# Fitting a minibinder to an FeS cluster biogenesis protein

A binder for this site had to meet several kinds of chemistry at once: hydrophobic side chains between a helix and neighbouring strands, backbone groups available for hydrogen bonding, and a border of mixed charges. The target was an FeS cluster biogenesis domain-containing protein from Bacteroidota, possibly a single domain of it.

Target sequence: MKITPEASAELEKILRESEKEGAGIRIFSTRGCCGPSIQMDIAPQPGSEDTIITIGNIDFFIEKSLVSTLSSVTLDYGTNGFKLNGLVSPGKCCN

The starting minibinder, with 65 residues, presented two helices to the site.

Starting sequence: HQQQQQAALNASFYRAMLRIFRELQRAARRGKGSSKKLRRKLRFFEKELKKMERFLEEQALQQNQ

Predicted structure:
């Protein structure tokens, strides 16, 4: 996974202001009707099934099942908030 | 699909920031965090939460079209 400077700066600022040293950004999925719905949280430590990936000054705690899905994805931040660019849509939705 | 995934991403992070904001509010109300630093952090998170609320509102409108 890659991160843009815009997203990196925003996340660094939020983590710094949270006063939770050692905290990182947890990325995980939940089941949805249209396939996995990727979630982003602020966590004090990685979960048991997470891997730690450090990008810039940010620790990402990424659910191991998502590592390959996110390998070609870029996390961006802009006028519409955070976005995952390059994410492949699941083909097994409610149809 | 990408708009639904973007909305889910931002909604989850909004809830995370809101949780931290509530923790900071409780600390301030107990008198432990009457410092200028804690008040600055509260203002920071209030502004960030309002930005995220705007994103989520716009994303919900797009999904309804």
């Amino acid at each position: 996974m890659k991160i843009t400077p815009e997203a990196s700066a925003e996340l660094e600022k939020i983590l710094r202001e949270s006063e939770k040293e050692g905290a990182g950004i947890r990325i995980f999925s939940t089941r949805g009707c249209c396939g996995p719905s990727i979630q982003m949280d602020i966590a004090p430590q990685p979960g048991s099934e997470d891997t730690i990936i450090t990008i810039g000054n940010i620790d990402f705690f990424i659910e191991k099942s998502l590592v390959s899905t996110l390998s070609s994805v870029t996390l961006d931040y802009g006028t519409n908030g955070f976005k995952l660019n390059g994410l492949v849509s699941p083909g097994k939705c409610c149809n | 699909h990408q708009q639904q995934q973007q909305a889910a991403l931002n909604a989850s992070f909004y809830r995370a920031m809101l949780r931290i904001f509530r923790e900071l509010q409780r600390a301030a109300r107990r008198g432990k965090g009457s410092s200028k630093k804690l008040r600055r952090k509260l203002r920071f998170f209030e502004k960030e939460l309002k930005k995220m609320e705007r994103f989520l509102e716009e994303q919900a409108l797009q999904q309804n079209q």

All structures and binding effects described here came from computation, not measurement. Each design added mutations to the reference, meaning the best binder up to that point. Mutations always belong to the binder, and target residues are identified as such.

## I20R + F44M

The binder with I20R + F44M was expected to bind less avidly than the starting reference. In helix 1, I20 had rested against target S18, K20 and I42. Arginine hydrogen-bonded to the S18 backbone, but left I42 and brought positive charge near K20. In helix 2, F44 had covered target K13, I14 and E17, whereas methionine reached only E17. Both repulsion and lost packing could have contributed.

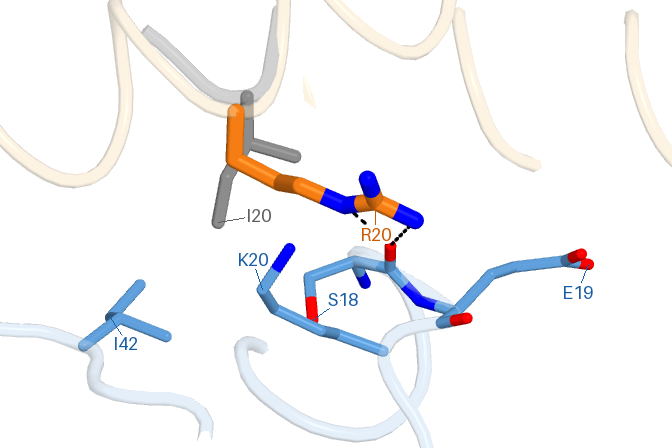
I20R beside target S18, K20 and I42, with the old side chain gray, the new one orange and target residues blue. The close-ups each come from a single predicted structure, whose polar contacts are dashed; some don't hold up in repeat predictions, and the text doesn't count them.

## H1S + I20E

H1S + I20E probably tightened binding, and this design became the reference. Glutamate at position 20 kept contact with target K20 and I42 and added a salt bridge to that lysine. The terminal residue only grazed target S89, whether histidine or serine. Charge complementarity was therefore the likelier explanation, fitting the earlier result with arginine.

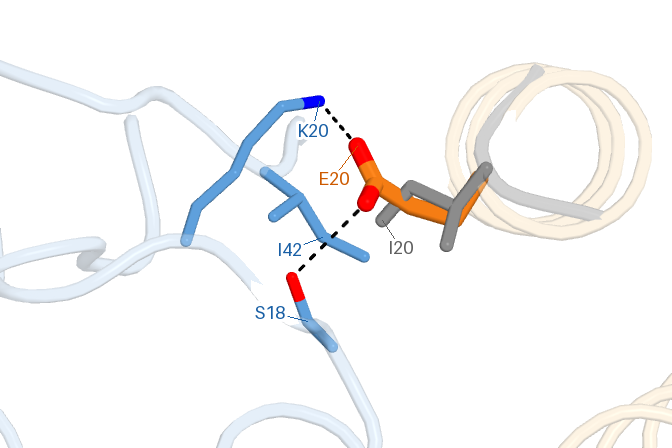
I20E with target S18, K20 and I42.

## Q2I + F45L

According to the prediction, Q2I + F45L made the binder worse at holding the target. The F45 ring in helix 2 had lain against target I14, E17 and S18, while the smaller leucine just brushed E17. Position 2 lost only a marginal contact with target S89, so the missing ring seemed the more probable cause.

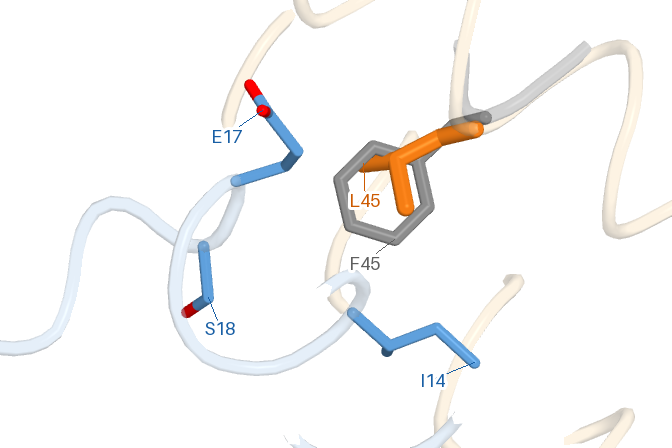
F45L with target I14, E17 and S18.

## E23L + E58Y

The binder with E23L + E58Y was a predicted match for the reference, which was retained. Leucine in helix 1 gave up the salt bridge from E23 to target K20. Tyrosine in helix 2 settled against target N80, which glutamate had scarcely reached. The effects may have cancelled, or both may have been small.

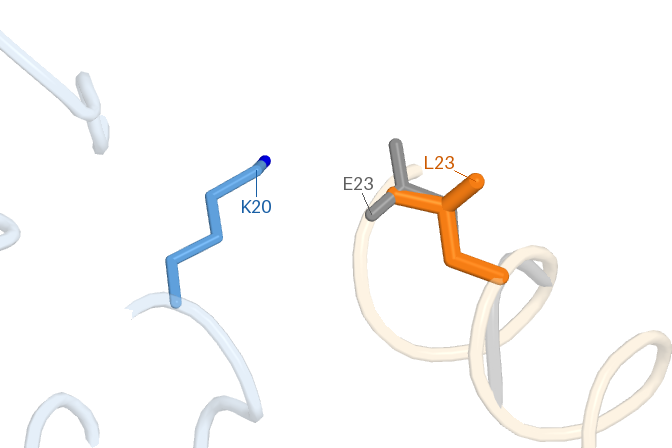
E23L with target K20.

## L9Q + L24I

Against the reference, L9Q + L24I gave far weaker predicted binding. L9 in helix 1 had nestled among target M40, F82, K83 and L84, and glutamine retained only L84. Binder F13 also lost its backbone hydrogen bond to target M40. Since position 24 surrendered only a faint contact with target E17, a polar amide in a largely hydrophobic patch was the leading suspect.

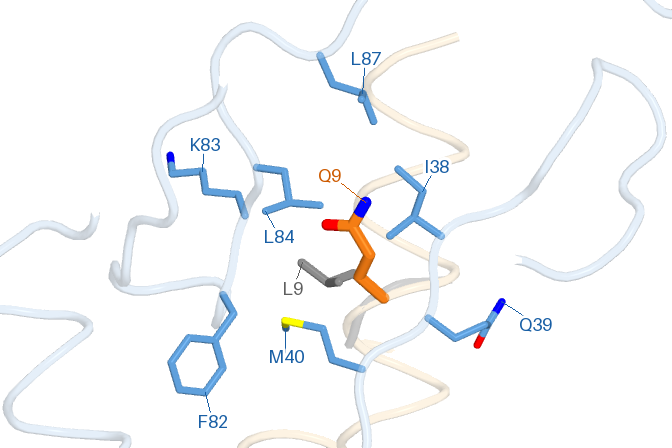
L9Q among target residues including M40, F82, K83 and L84.

## N10F + F13L

With N10F + F13L, the binder was expected to bind much less avidly. F13 had filled a hydrophobic site formed by target L11, I14, I25, M40, I42 and F82, and leucine reached only M40 and F82. Nearby in helix 1, phenylalanine could not reproduce the hydrogen bond from N10 to the target F82 backbone. An underfilled pocket was a plausible cause, though the mutations were not separated.

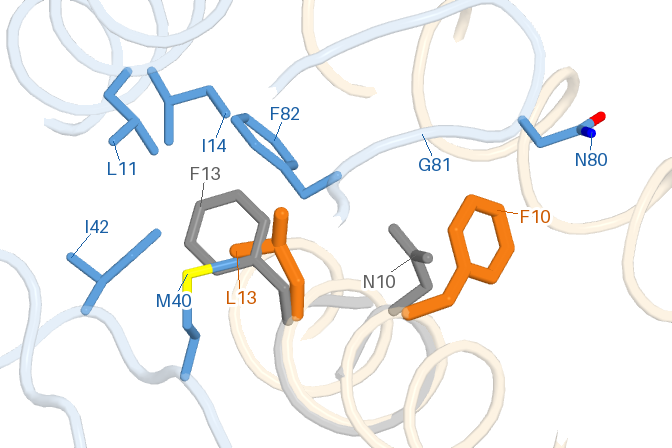
F13L and N10F with target L11, I14, M40, I42, N80, G81 and F82.

## K37R + Q59L

K37R + Q59L probably left the binder holding more tightly, and both mutations entered the reference. Late in helix 2, leucine exchanged the Q59 hydrogen bond to the target N80 backbone for side-chain packing against that residue. Position 37 had no persistent partner before or after. Leucine may have covered this target loop better, or favoured the binder's helix, but the contacts did not settle the matter.

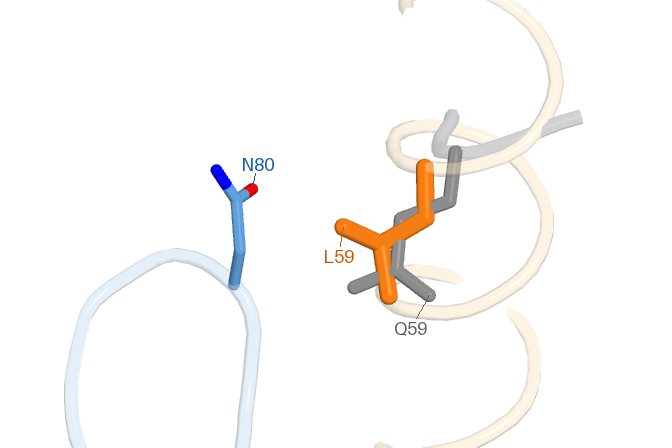
Q59L with target N80.

## N10G + E58R

The prediction rated N10G + E58R no better or worse than the reference, and neither was kept. Glycine abandoned the N10 contacts with target G81 and F82, including the hydrogen bond. Arginine at position 58 gained hydrogen bonds to target N80 and the T79 backbone, perhaps compensating. N10 thus appeared replaceable, which pointed suspicion in the N10F + F13L design toward F13L or the bulk of F10.

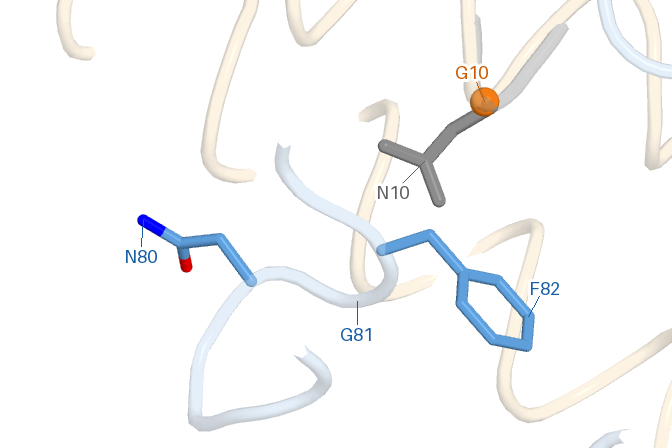
N10G with target N80, G81 and F82.

## L18V + F55H

The binder with L18V + F55H emerged as a far weaker predicted hit. F55 in helix 2 had lain across target Y77, T79, N80 and G81, but histidine held none of them in this model. Position 18 made no lasting target contact with either side chain, yet contacts shifted along helix 1. Valine, which suits helices less than leucine does, might have disturbed the binder's shape, so histidine could not be blamed alone.

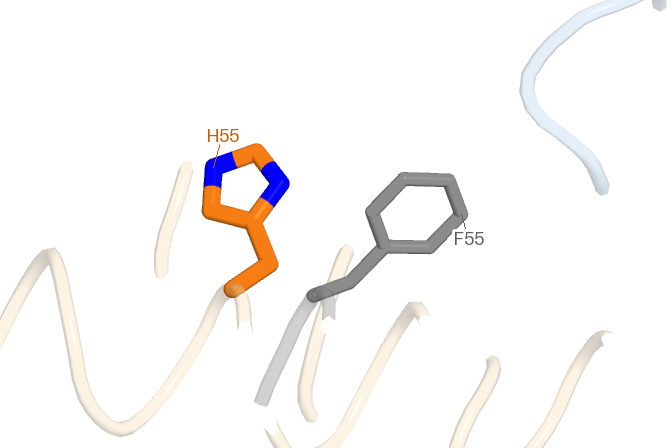
F55H with the old binder superimposed on the new pose, and no target residue near enough to draw.

## K51R + L59V

Compared with the reference, K51R + L59V was computed to be weaker. Arginine in helix 2 preserved both lysine interactions, a salt bridge to target E10 and a hydrogen bond to target Y77. The shorter valine lost the L59 contact with target N80, making position 59 the more likely source of the decline.

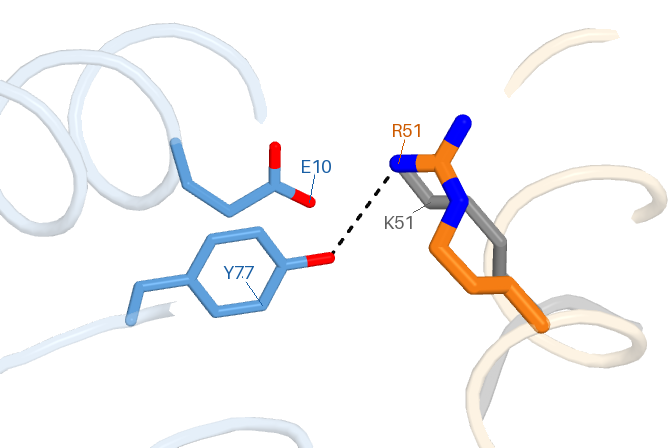
K51R with target E10 and Y77.

## M17L + E48R

The binder with M17L + E48R was expected to bind as avidly as the reference, which stayed. Leucine kept the M17 contact with target I14. In helix 2, E48 had sat near the like-charged target E10. Arginine turned that into a salt bridge, but approached the positive target K13, while binder K51 lost its own bridge to E10. The charge reversal apparently traded one problem for others.

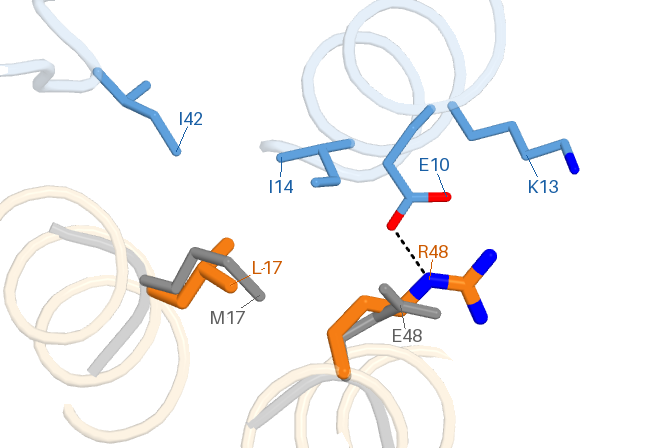
E48R and M17L with target E10, K13, I14 and I42.

## L9F + E20A

L9F + E20A probably left binding just as tight, and was not adopted. Phenylalanine spread further across the target strands, adding I38, Q39 and L75 while leaving K83, and binder Q5 lost its hold on I38. Alanine removed the E20 salt bridge to target K20. Position 9 seemed to accommodate a larger hydrophobe, though any gain might have been masked by those losses.

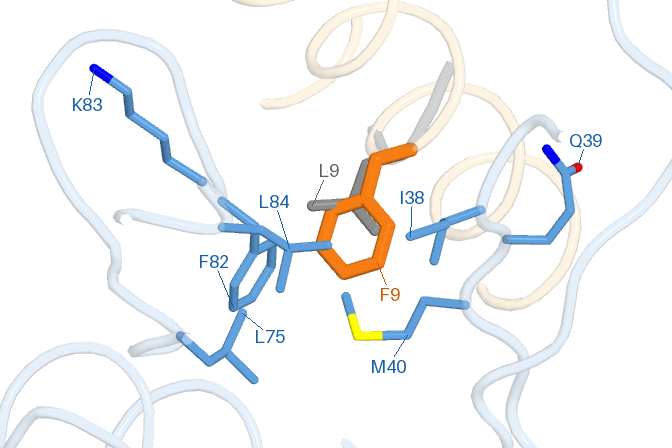
L9F with target I38, Q39, M40, L75, F82, K83 and L84.

## R19V + F55Y

In the prediction, R19V + F55Y made no clear difference to the binder's hold, so the reference stood. Valine in helix 1 lost the R19 salt bridge to target D41 and hydrogen bond to the target I42 backbone. Tyrosine kept the F55 packing and added a hydrogen bond to target Y77. Either this offset the loss, or R19 contributed less than its contacts suggested.

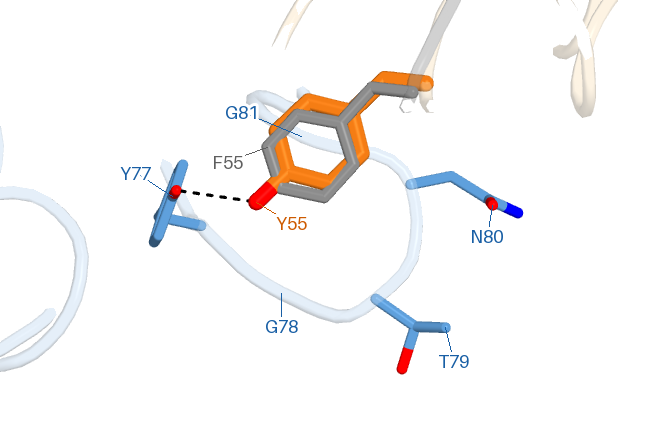
F55Y with target Y77, G78, T79, N80 and G81.

## L9F + F45L

The binder with L9F + F45L was a weaker predicted hit than the reference. F9 made the same broad contacts as before, while leucine at position 45 lost touch with target E17 and S18. Both designs containing F45L had now declined, whereas L9F had been tolerated with another partner, strengthening the case for a ring at position 45.

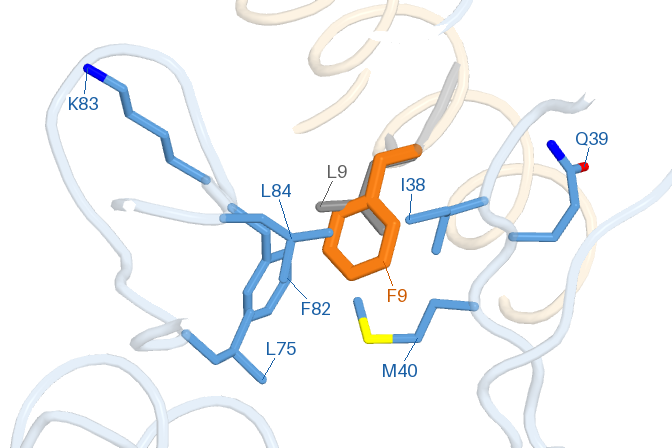
L9F with target I38, Q39, M40, L75, F82, K83 and L84.

## K41R + F55H

Beside the reference, K41R + F55H gave equivalent predicted binding and was set aside. In helix 2, arginine replaced the K41 salt bridge to target E17 with one to E19, and hydrogen-bonded to the E17 and S18 backbone. This time H55 retained the phenylalanine's packing and hydrogen-bonded to target Y77 and the T79 and G81 backbone. Histidine could evidently fit, suggesting that L18V had contributed to the earlier drop.

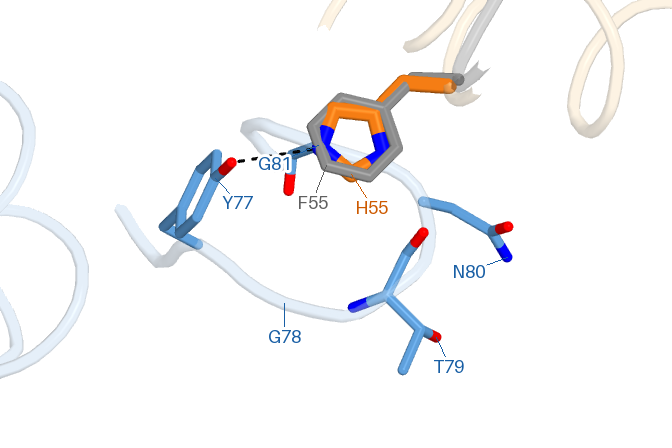
F55H with target Y77, G78, T79, N80 and G81.

## Q5F + F55Y

The binder with Q5F + F55Y was expected to bind about as avidly as the reference, and did not replace it. Early in helix 1, Q5 had touched target I38 and L87 and hydrogen-bonded to the I38 backbone, whereas phenylalanine merely skimmed target P36. Y55 again added a hydrogen bond to target Y77. Tyrosine looked acceptable, without evidence of a benefit on its own.

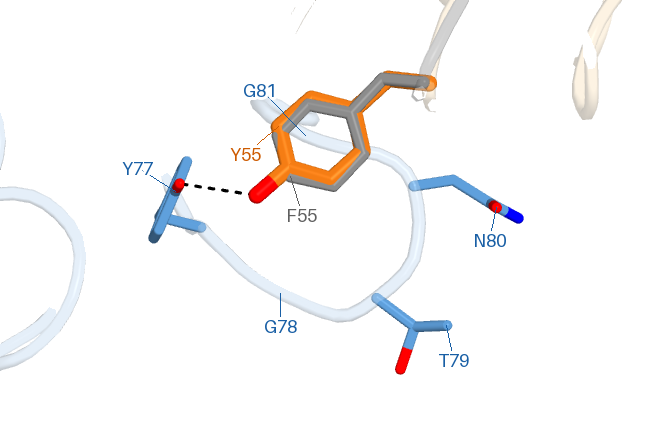
F55Y with target Y77, G78, T79, N80 and G81.

## F44T + K51F

F44T + K51F probably left the binder far less tightly bound. Threonine, like methionine earlier, reached only target E17 and left K13 and I14. Phenylalanine at position 51 lost the polar links to target E10 and Y77. It leaned on target Y77 and T79 instead, and binder F55 lost both, suggesting that the rings competed for one surface. Either mutation could have been costly.

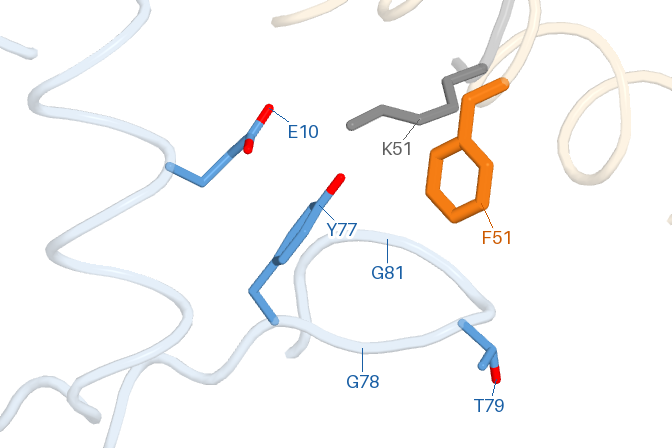
K51F with target E10, Y77, G78, T79 and G81.

## Q3L + K41R

According to the prediction, Q3L + K41R improved the binder's hold, and the design became the reference. R41 again bridged to target E19 and hydrogen-bonded to the E17 and S18 backbone. Its guanidinium group suited the end of this target helix, where carbonyls and an acidic side chain lie together. Position 3 stayed off the target, although an indirect effect of leucine remained possible.

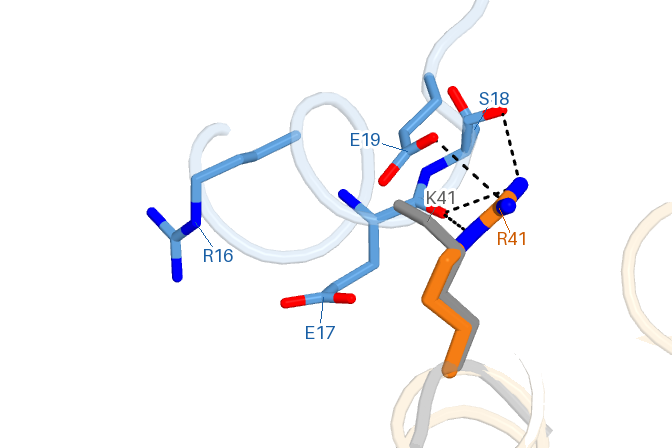
K41R with target R16, E17, S18 and E19.

## S1D + E48W

The binder with S1D + E48W was predicted to be a much weaker hit. Tryptophan removed the like-charge pairing at position 48, hydrogen-bonded to target E10 and touched target I14, while binder A16 lost contact with target I42. Position 1 had no stable partner either way. The contacts did not explain so large a drop, though the rigid indole may have crowded the interface.

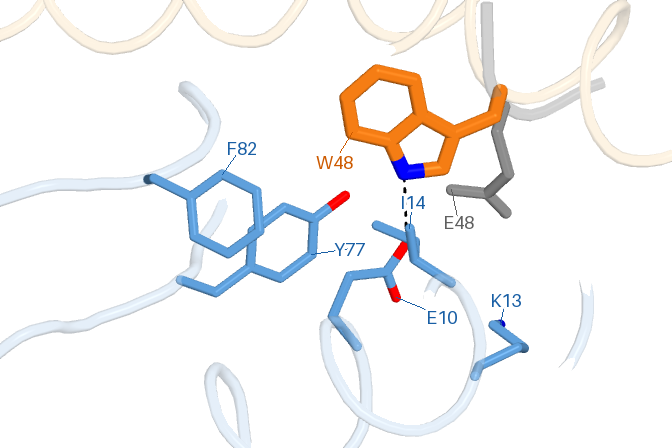
E48W with target E10, K13, I14, Y77 and F82.

## What the predictions favoured at this site

The best design overall came from Q3L + K41R and also carried H1S, I20E, K37R and Q59L. Its predicted binding was far stronger than that of the start, with a confidently modelled interface in which R37 also bridged to target E19.

Final sequence: SQLQQQAALNASFYRAMLREFRELQRAARRGKGSSKRLRRRLRFFEKELKKMERFLEELALQQNQ

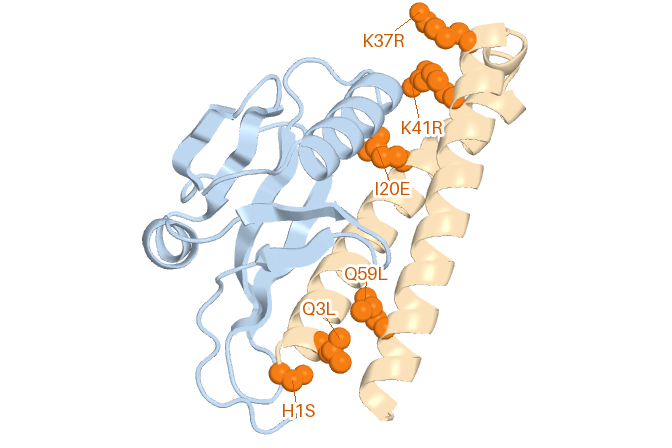
The final complex, with the target pale blue, the binder pale orange and side chains differing from the start as orange spheres.

Because mutations came in pairs, individual preferences remained inferences. The predictions favoured a hydrophobic centre: leucine or phenylalanine at binder position 9, against target M40, F82 and L84, and F13 in the adjoining pocket. They also favoured F44 and F45 along the target helix around I14 and E17. The target surface from Y77 to G81 accepted phenylalanine, tyrosine or, in one context, histidine at position 55, with L59 covering N80.

Around that centre, the models preferred matched charges: binder E20 opposite target K20, R41 by the acidic helix end, and a positive residue at position 51 facing target E10. Individual polar contacts from binder positions 5, 10, 19 and 23 appeared more negotiable.

The changes to avoid, judging by the predictions, were a polar residue at position 9, smaller side chains at 13, 44, 45 or 59, positive charge at 20, and bulky rings at 48 or 51. N10F and L18V also deserved caution, the latter despite making no direct contact with the target.